# Mutational analysis of a minibinder against ribosomal-protein-alanine N-acetyltransferase

Target, ribosomal-protein-alanine N-acetyltransferase from Eubacteriales: MQMNIQTDRLQLRVLHPNEADKVLNFYAQNKENFEPWEPERDINFYTLSYQRLSLSIEYNLMQQSKLLRYWAFLRNDPHTIIGSVNFYNIVKGSYYTCQIGYKFDHRYLGQGYAIEGIREALKSLFTDYEIHRIEANIMPSNLRSIHLARKLGFQYEGLAISSIKINHKWEDHARYAYINHEMQ

Starting minibinder, 69 residues: MSEKEEEEKLIEEFRKLYRKVNKAYEKVQEAADKGDDEKLDEAKKYFNEQYKKMDDVREKYKKRFGRPI

Predicted structure:
């Protein structure tokens, strides 16, 4: 895996556990903007020790090619995370699939950072991982995330009924897929 | 109407609404892509109306049969 990749305006980094304070700040400052769309978080989620452990676990999974998570920074600001791109549930064999999640700091929306960062993260994934199909599952009311998926070239496949539990309710999700035509 | 006939009717109604919801959602996505705020509002309203109908059938089934459709 590539530990550090760059775009015109961004640096995308795999983080070590010693940077957990940056991750904690990112989640804390965006709590109200992220939680409506995501599974219920652990009671300890907003602690330094939880984020440090999570980064350590994720690093071990990335070493096994079971996960890839990039944290986005402005190139001239190595201290503030502005977004995250995560490829997870990586399955090989006859599937060669994964899922994508992305979230960006609300203060940095509407400036093209998300599409810029996600495109470069996708290139890195296809370079180092054997992936044919990427799935995105997005609540239908999350139109910002839907618009971004479509702009990235993901195709709508239908409404996945009661597919992910969000805030104690099984919510339907719009399923999107990206097919890697370079992998035959 | 028998219990089996009632269940089959609800399942068929759900399937019809599911197709309508998917078509309506495609219109929302098209309007969002074009940046046409008036068409987006109209498409969202229609989508939400069809989604509510589908959800009502889903809840009616669960209440009647004690299991998700």
């Amino acid at each position: 895996m590539q530990m550090n990749i760059q775009t015109d305006r961004l640096q995308l980094r795999v983080l070590h556990p010693n940077e957990a304070d940056k991750v904690l700040n990112f989640y804390a400052q965006n709590k109200e903007n992220f939680e409506p769309w995501e599974p219920e978080r652990d009671i300890n989620f907003y602690t330094l020790s939880y984020q440090r452990l999570s980064l350590s676990i994720e690093y071990n999974l990335m070493q096994q090619s079971k996960l890839l998570r990039y944290w986005a920074f402005l190139r001239n600001d190595p201290h503030t995370i502005i977004g995250s791109v995560n490829f997870y549930n990586i399955v090989k064999g006859s599937y060669y699939t994964c899922q994508i999640g992305y979230k960006f700091d609300h203060r940095y929306l509407g400036q093209g950072y998300a599409i810029e960062g996600i495109r470069e993260a996708l290139k890195s994934l296809f370079t180092d991982y054997e992936i044919h199909r990427i799935e995105a599952n997005i609540m239908p009311s999350n139109l910002r995330s839907i618009h971004l998926a479509r702009k990235l070239g993901f195709q709508y496949e239908g409404l996945a009924i009661s597919s992910i539990k969000i805030n104690h309710k099984w919510e339907d999700h719009a399923r999107y897929a990206y097919i890697n035509h370079e992998m035959q | 109407m028998s219990e089996k006939e009632e269940e089959e009717k609800l399942i068929e109604e759900f399937r019809k609404l599911y197709r309508k919801v998917n078509k309506a959602y495609e219109k929302v996505q098209e309007a969002a892509d074009k940046g046409d705020d008036e068409k987006l509002d109209e498409a969202k309203k229609y989508f939400n109306e069809q989604y509510k109908k589908m959800d009502d059938v889903r809840e009616k089934y669960k209440k009647r049969f004690g299991r998700p459709i």

The site on the target spans a helix bearing Leu143, Ile146 and Arg150, strands bearing Tyr156, Leu159, Ala174 and Tyr176, and loops bearing Pro140, Ile161 and Asp172. The binder meets this surface with two helices.

All structures described here are computer models, and the binding outcomes are predictions from them rather than measurements. Each variant is compared with its parent, the best design up to that point. Mutations always refer to the binder.

## 1. Gln29Lys

The predicted outcome of Gln29Lys for engagement of the target is a large loss. In the parent, Gln29 of helix 1 hydrogen-bonds to target Arg150 and Tyr176 and rests against Tyr156. The variant cannot be placed reliably on the target. Lysine cannot accept hydrogen bonds as the amide does, and its positive charge probably clashes with that of Arg150. Gln29 is retained.

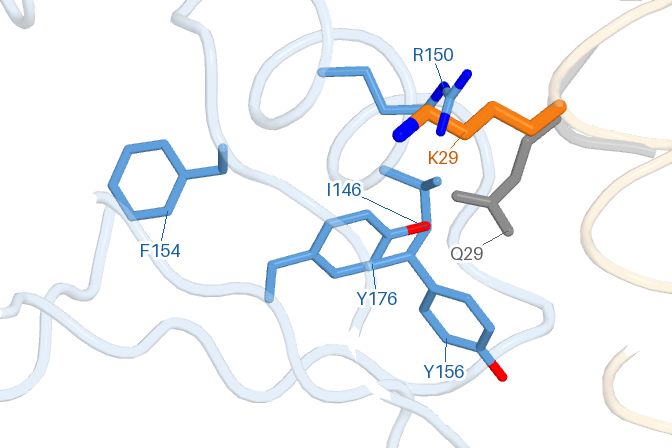
Gln29Lys, overlaid on the parent's pose, near target Arg150, Tyr156 and Tyr176, with the old side chain gray, the new one orange and target residues blue. Throughout, dashed lines are the polar contacts of just the one model drawn; the description keeps to bonds found in a majority of the models.

## 2. Phe14Met

Phe14Met is predicted to make the binder bind the target about as well as before. Phe14, in helix 1, lies against target Ile161, whereas methionine forms no persistent contact. That contact therefore seems dispensable, at least with a flexible nonpolar replacement. The parent is unchanged.

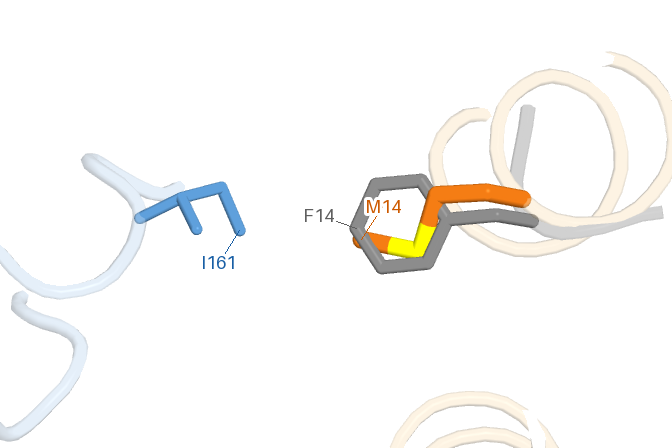
Phe14Met beside target Ile161.

## 3. Tyr25Phe

Carrying Tyr25Phe, the binder is expected to attach more firmly. Tyr25, in helix 1, sits among target Pro140, Ile146 and Tyr156 and hydrogen-bonds to the Pro140 backbone. Phenylalanine gives up that bond, keeps the ring contacts and adds one with target Ala174. This largely nonpolar patch apparently suits a plain ring better than one with a hydroxyl. The variant becomes the parent.

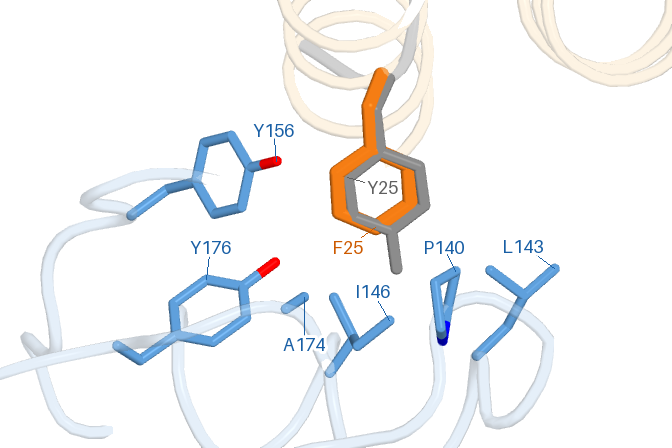
Tyr25Phe among target Pro140, Ile146, Tyr156 and Ala174.

## 4. Phe25Glu

If Phe25Glu is applied, predicted binding falls sharply. The ring that covered target Pro140, Ile146, Tyr156 and Ala174 is gone, and modeling finds no dependable arrangement of the complex. Burying a carboxylate here would likely cost its hydration with little in return. Phe25 stays.

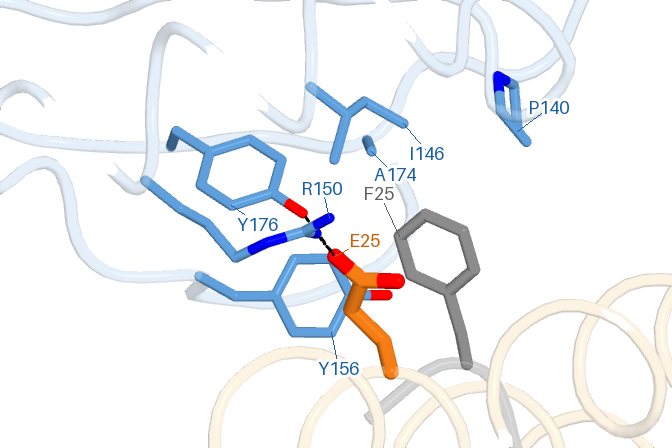
Phe25Glu with target Pro140, Ile146, Tyr156 and Ala174.

## 5. Phe14His

For Phe14His, predicted affinity declines from that of the parent. Histidine loses the contact with target Ile161, but so did methionine at no evident cost, so the contacts do not explain the difference. The greater polarity of histidine may be responsible. The mutation is dropped.

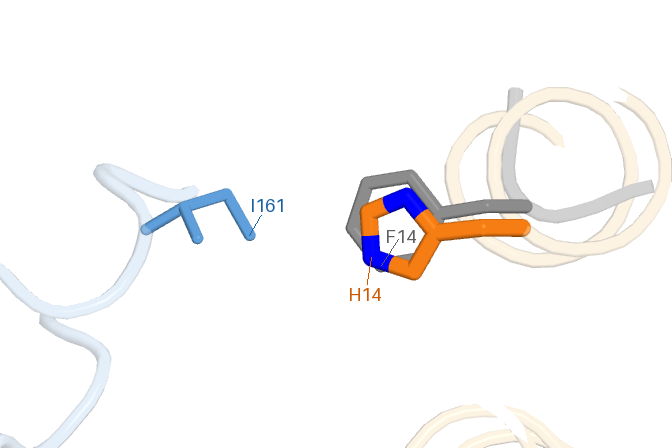
Phe14His next to target Ile161.

## 6. Val21Thr and Met54Arg

Together, Val21Thr and Met54Arg bring a large predicted loss in target engagement. Position 21, in helix 1, only grazes target Leu159 with either side chain. Met54, in helix 2, brushes target Leu159, Ile161 and Asp172, while arginine forms a salt bridge with Asp172.

Neighboring contacts rearrange. Binder Tyr51 exchanges its hydrogen bond to the Asp172 side chain for bonds to that residue's backbone and to target Glu171, and binder Arg58 gains one to target Ser162. Binder Tyr18 no longer rests on Leu159, and binder Asn22 loses its bond to the Leu159 backbone. The new polar contacts seem not to compensate for this weaker hold on the strand. Neither mutation can be blamed individually, and neither is kept.

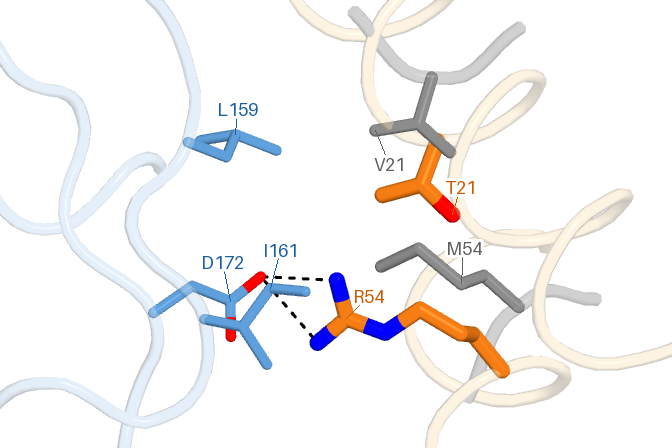
Val21Thr and Met54Arg with target Leu159, Ile161 and Asp172.

## 7. Phe14Leu and Phe25Tyr

Phe14Leu with Phe25Tyr is predicted to make the binder bind much worse. No reliable complex emerges to show what replaces the contacts of Phe14 with target Ile161 and of Phe25 with the patch around target Ile146. Because Phe25Tyr restores the original residue, this variant is simply the starting design with Leu14. The comparison suggests that leucine contributes to the loss, perhaps because its branched shape fits less well than methionine. The parent stands.

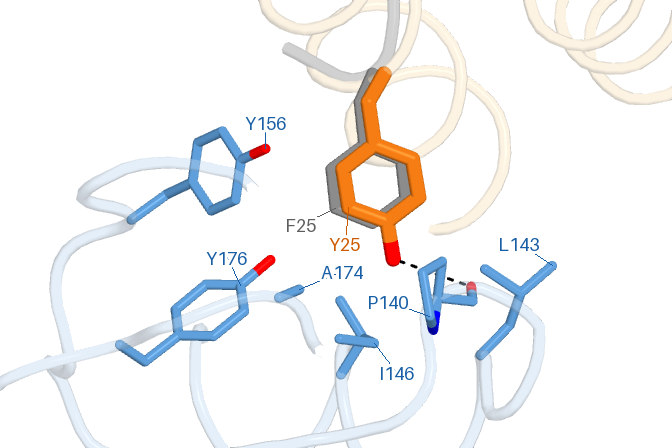
Phe25Tyr among target Pro140, Ile146, Tyr156 and Ala174.

## 8. Asp33Glu

With Asp33Glu, the binder is expected to attach less firmly. Both side chains at this helix 1 position form a salt bridge with target Arg150, so the contacts offer no clear explanation. The shorter aspartate may hold the charge in place with less flexibility to give up. Asp33 is retained.

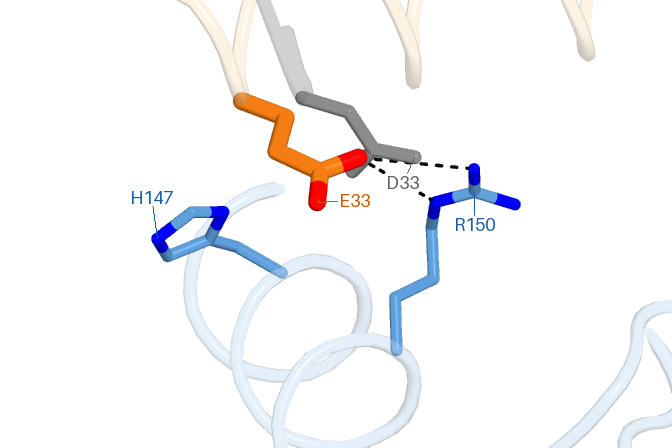
Asp33Glu near target His147 and Arg150.

## 9. Tyr18Val and Gln29Phe

When Tyr18Val and Gln29Phe are applied, predicted binding drops steeply. In the parent, Tyr18 of helix 1 hydrogen-bonds to the backbone of target Leu159 and lies against Leu159 and Ile161, while Gln29 bonds to target Arg150 and Tyr176. Neither new side chain can make such bonds, and the variant has no trustworthy docked position. Either change or both could be responsible, and both are discarded.

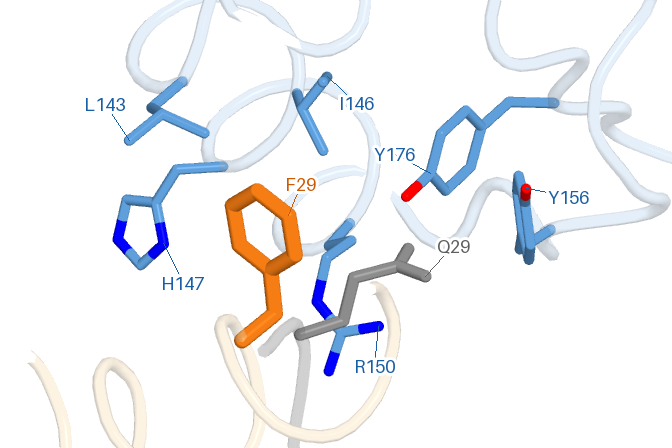
Gln29Phe with target Ile146, Arg150, Tyr156 and Tyr176.

## 10. Tyr18Glu

For Tyr18Glu, computed affinity is lower than the parent's. Glutamate still touches target Ile161 but loses both the nonpolar contact with target Leu159 and the hydrogen bond to its backbone. Tyrosine probably suits this spot because it combines a broad ring with a hydrogen-bond donor, and a carboxylate supplies neither. Tyr18 stays.

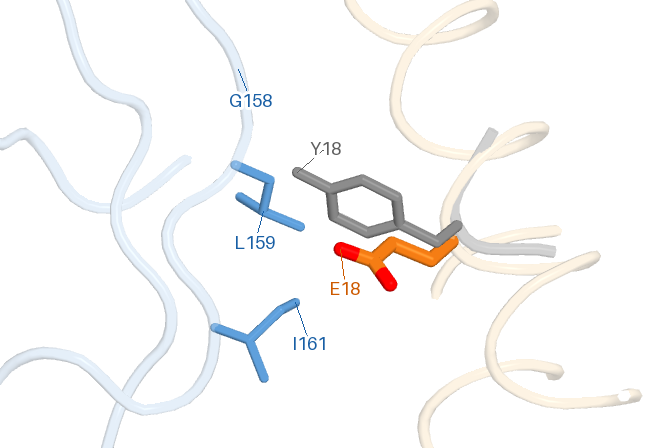
Tyr18Glu beside target Gly158, Leu159 and Ile161.

## 11. Glu26Ile and Asn48Asp

The predicted outcome of Glu26Ile with Asn48Asp is improved engagement. Isoleucine in helix 1 leans on target Tyr156, as glutamate did, but presents a wholly nonpolar surface to the ring. Position 48, in helix 2, has no lasting target contact before or after. A better match to Tyr156 is a plausible cause, although the mutations are not tested separately and Asp48 could act indirectly. Both pass into the new parent.

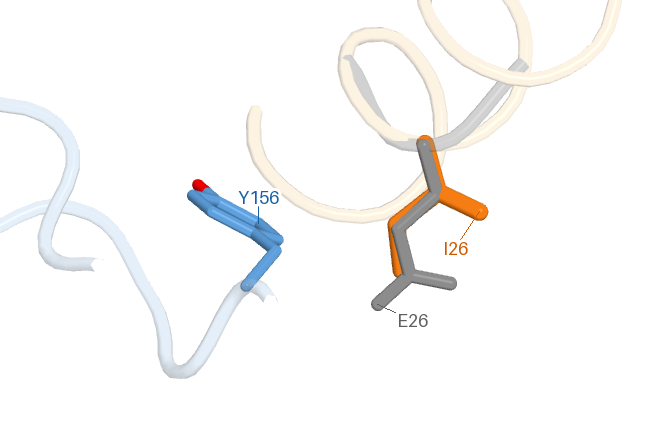
Glu26Ile against target Tyr156.

## 12. Phe25Ile and Tyr51Gln

Phe25Ile and Tyr51Gln together are predicted to make binding far worse. Isoleucine still meets target Pro140 and Tyr156 but no longer reaches Ile146 or Ala174. In helix 2, Gln51 preserves the hydrogen bond to target Asp172 but lacks the tyrosine's contact with Pro140.

Binder Gln29 also loses its bond to target Arg150 and its contact with Tyr156, while binder Arg58 gains a bond to target Ser162. Removing both rings probably leaves the interface underfilled, though the share of each is unknown. Neither mutation is carried forward.

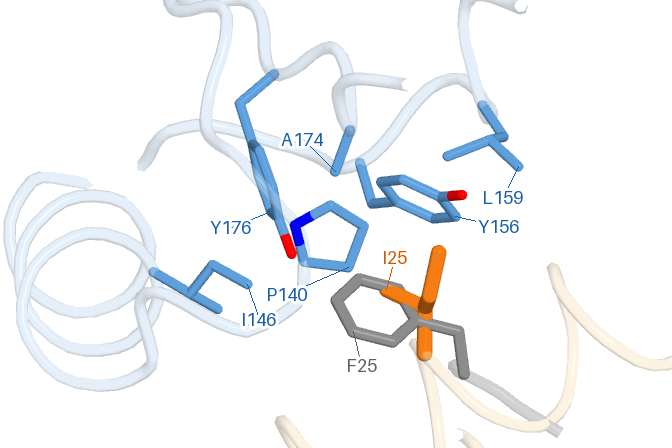
Phe25Ile with target Pro140, Ile146, Tyr156 and Ala174.

## 13. Phe47His

Carrying Phe47His, the binder is expected to hold the target less firmly. Phe47, in helix 2, rests on target Pro140, whereas histidine makes no sustained contact. Proline often pairs well with aromatic faces, and the smaller, more polar imidazole seems a poorer partner. Phe47 is retained.

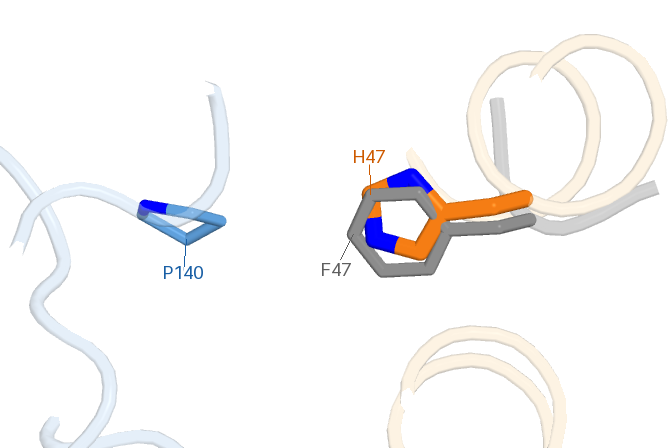
Phe47His near target Pro140.

## 14. Arg58Lys

If Arg58Lys is introduced, predicted binding goes down. The salt bridge from helix 2 to target Asp172 persists, and binder Met54 gains a contact with target Ile161, so no lost contact accounts for the result. Arginine's flat guanidinium group may engage the carboxylate with better geometry than lysine's amine. Arg58 stays.

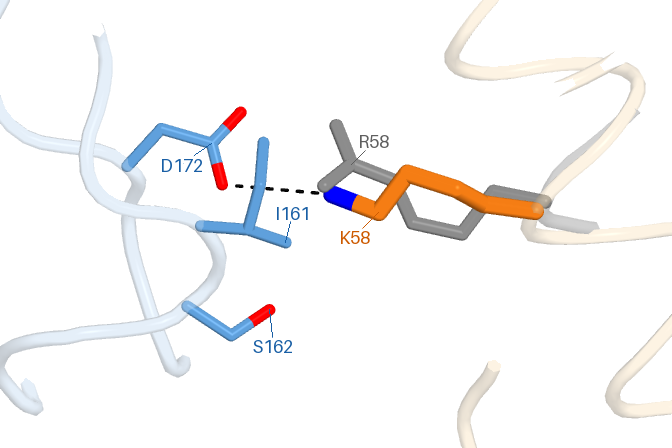
Arg58Lys with target Ile161, Ser162 and Asp172.

## 15. Ala32Leu

For Ala32Leu, computed affinity shows a large improvement over the parent. Ala32, in helix 1, has no persistent contact with the target. Leucine lies against target His147, and the binder backbone at this position now hydrogen-bonds to that histidine. The larger side chain appears to fill unused space beside the target helix, extending the interface while existing contacts remain. This variant becomes the parent.

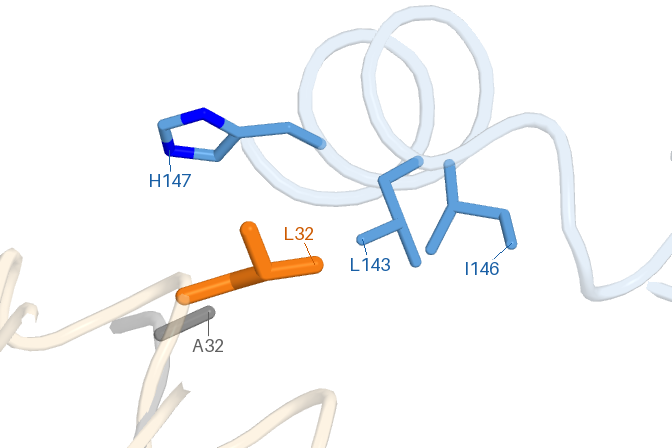
Ala32Leu beside target Leu143, Ile146 and His147.

## 16. Glu7Lys and Phe25His

The predicted outcome of Glu7Lys with Phe25His is a loss of engagement. Position 7, early in helix 1, makes no regular target contact with either charge. His25 keeps the contacts with target Ile146 and Tyr156 and adds a hydrogen bond to Tyr176, but loses Pro140 and Ala174. Binder Asp33 also fits less closely against target Arg150. Reduced nonpolar coverage at position 25 is the likelier cause, though an effect of Lys7 cannot be excluded. Neither mutation is kept.

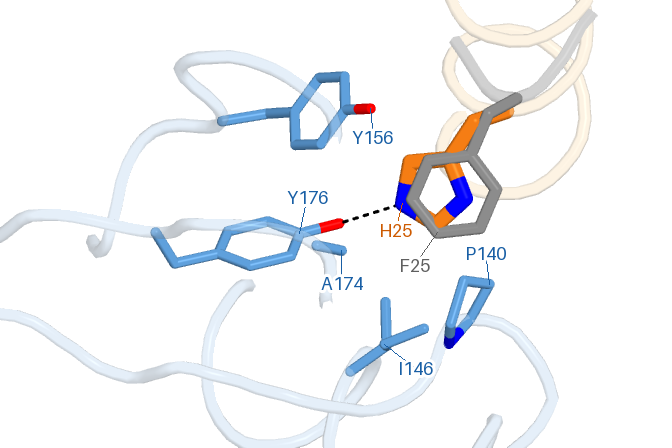
Phe25His among target Pro140, Ile146, Tyr156, Ala174 and Tyr176.

## Final design and preferences of the site

The best design overall is variant 15, which carries Tyr25Phe, Glu26Ile, Ala32Leu and Asn48Asp. Its interface is modeled with confidence, and it is predicted to bind far better than the starting design.

Final sequence: MSEKEEEEKLIEEFRKLYRKVNKAFIKVQEALDKGDDEKLDEAKKYFDEQYKKMDDVREKYKKRFGRPI

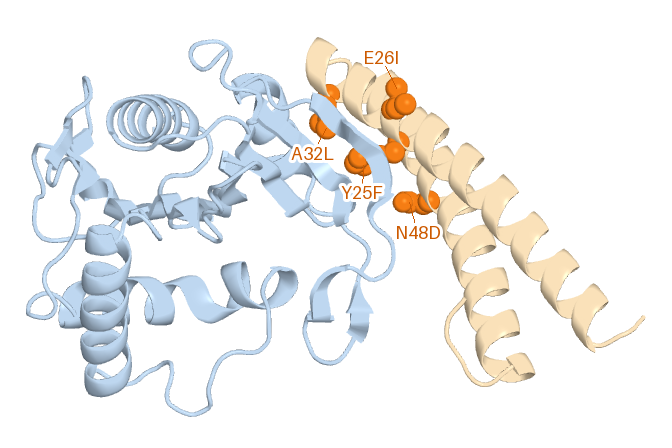
The final complex, with the target pale blue, the binder pale orange and the side chains that differ from the start as orange spheres.

The predictions favor nonpolar side chains at the center of the interface: phenylalanine at binder position 25 over target Pro140, Ile146, Tyr156 and Ala174, phenylalanine at 47 against Pro140, and leucine at 32 against His147. Isoleucine at 26 appears to suit target Tyr156, with the caveat that it arrived together with Asp48. Position 14 accepts phenylalanine or methionine, while designs with histidine or leucine there fare worse.

Around this center, the predictions favor specific polar partners. Binder Tyr18 and Asn22 bond to the backbone of target Leu159, and the neutral amide of binder Gln29 links target Arg150 and Tyr176. Aspartate is preferred to glutamate at binder position 33, opposite Arg150. Arginine is preferred to lysine at 58, where it joins binder Tyr51 in engaging target Asp172.

The models argue against a negative charge at 18 or 25, a lysine at 29, and smaller or more polar substitutes for the rings at 25 and 47. They also caution against adding a hydrogen bond or salt bridge at the expense of a close nonpolar fit.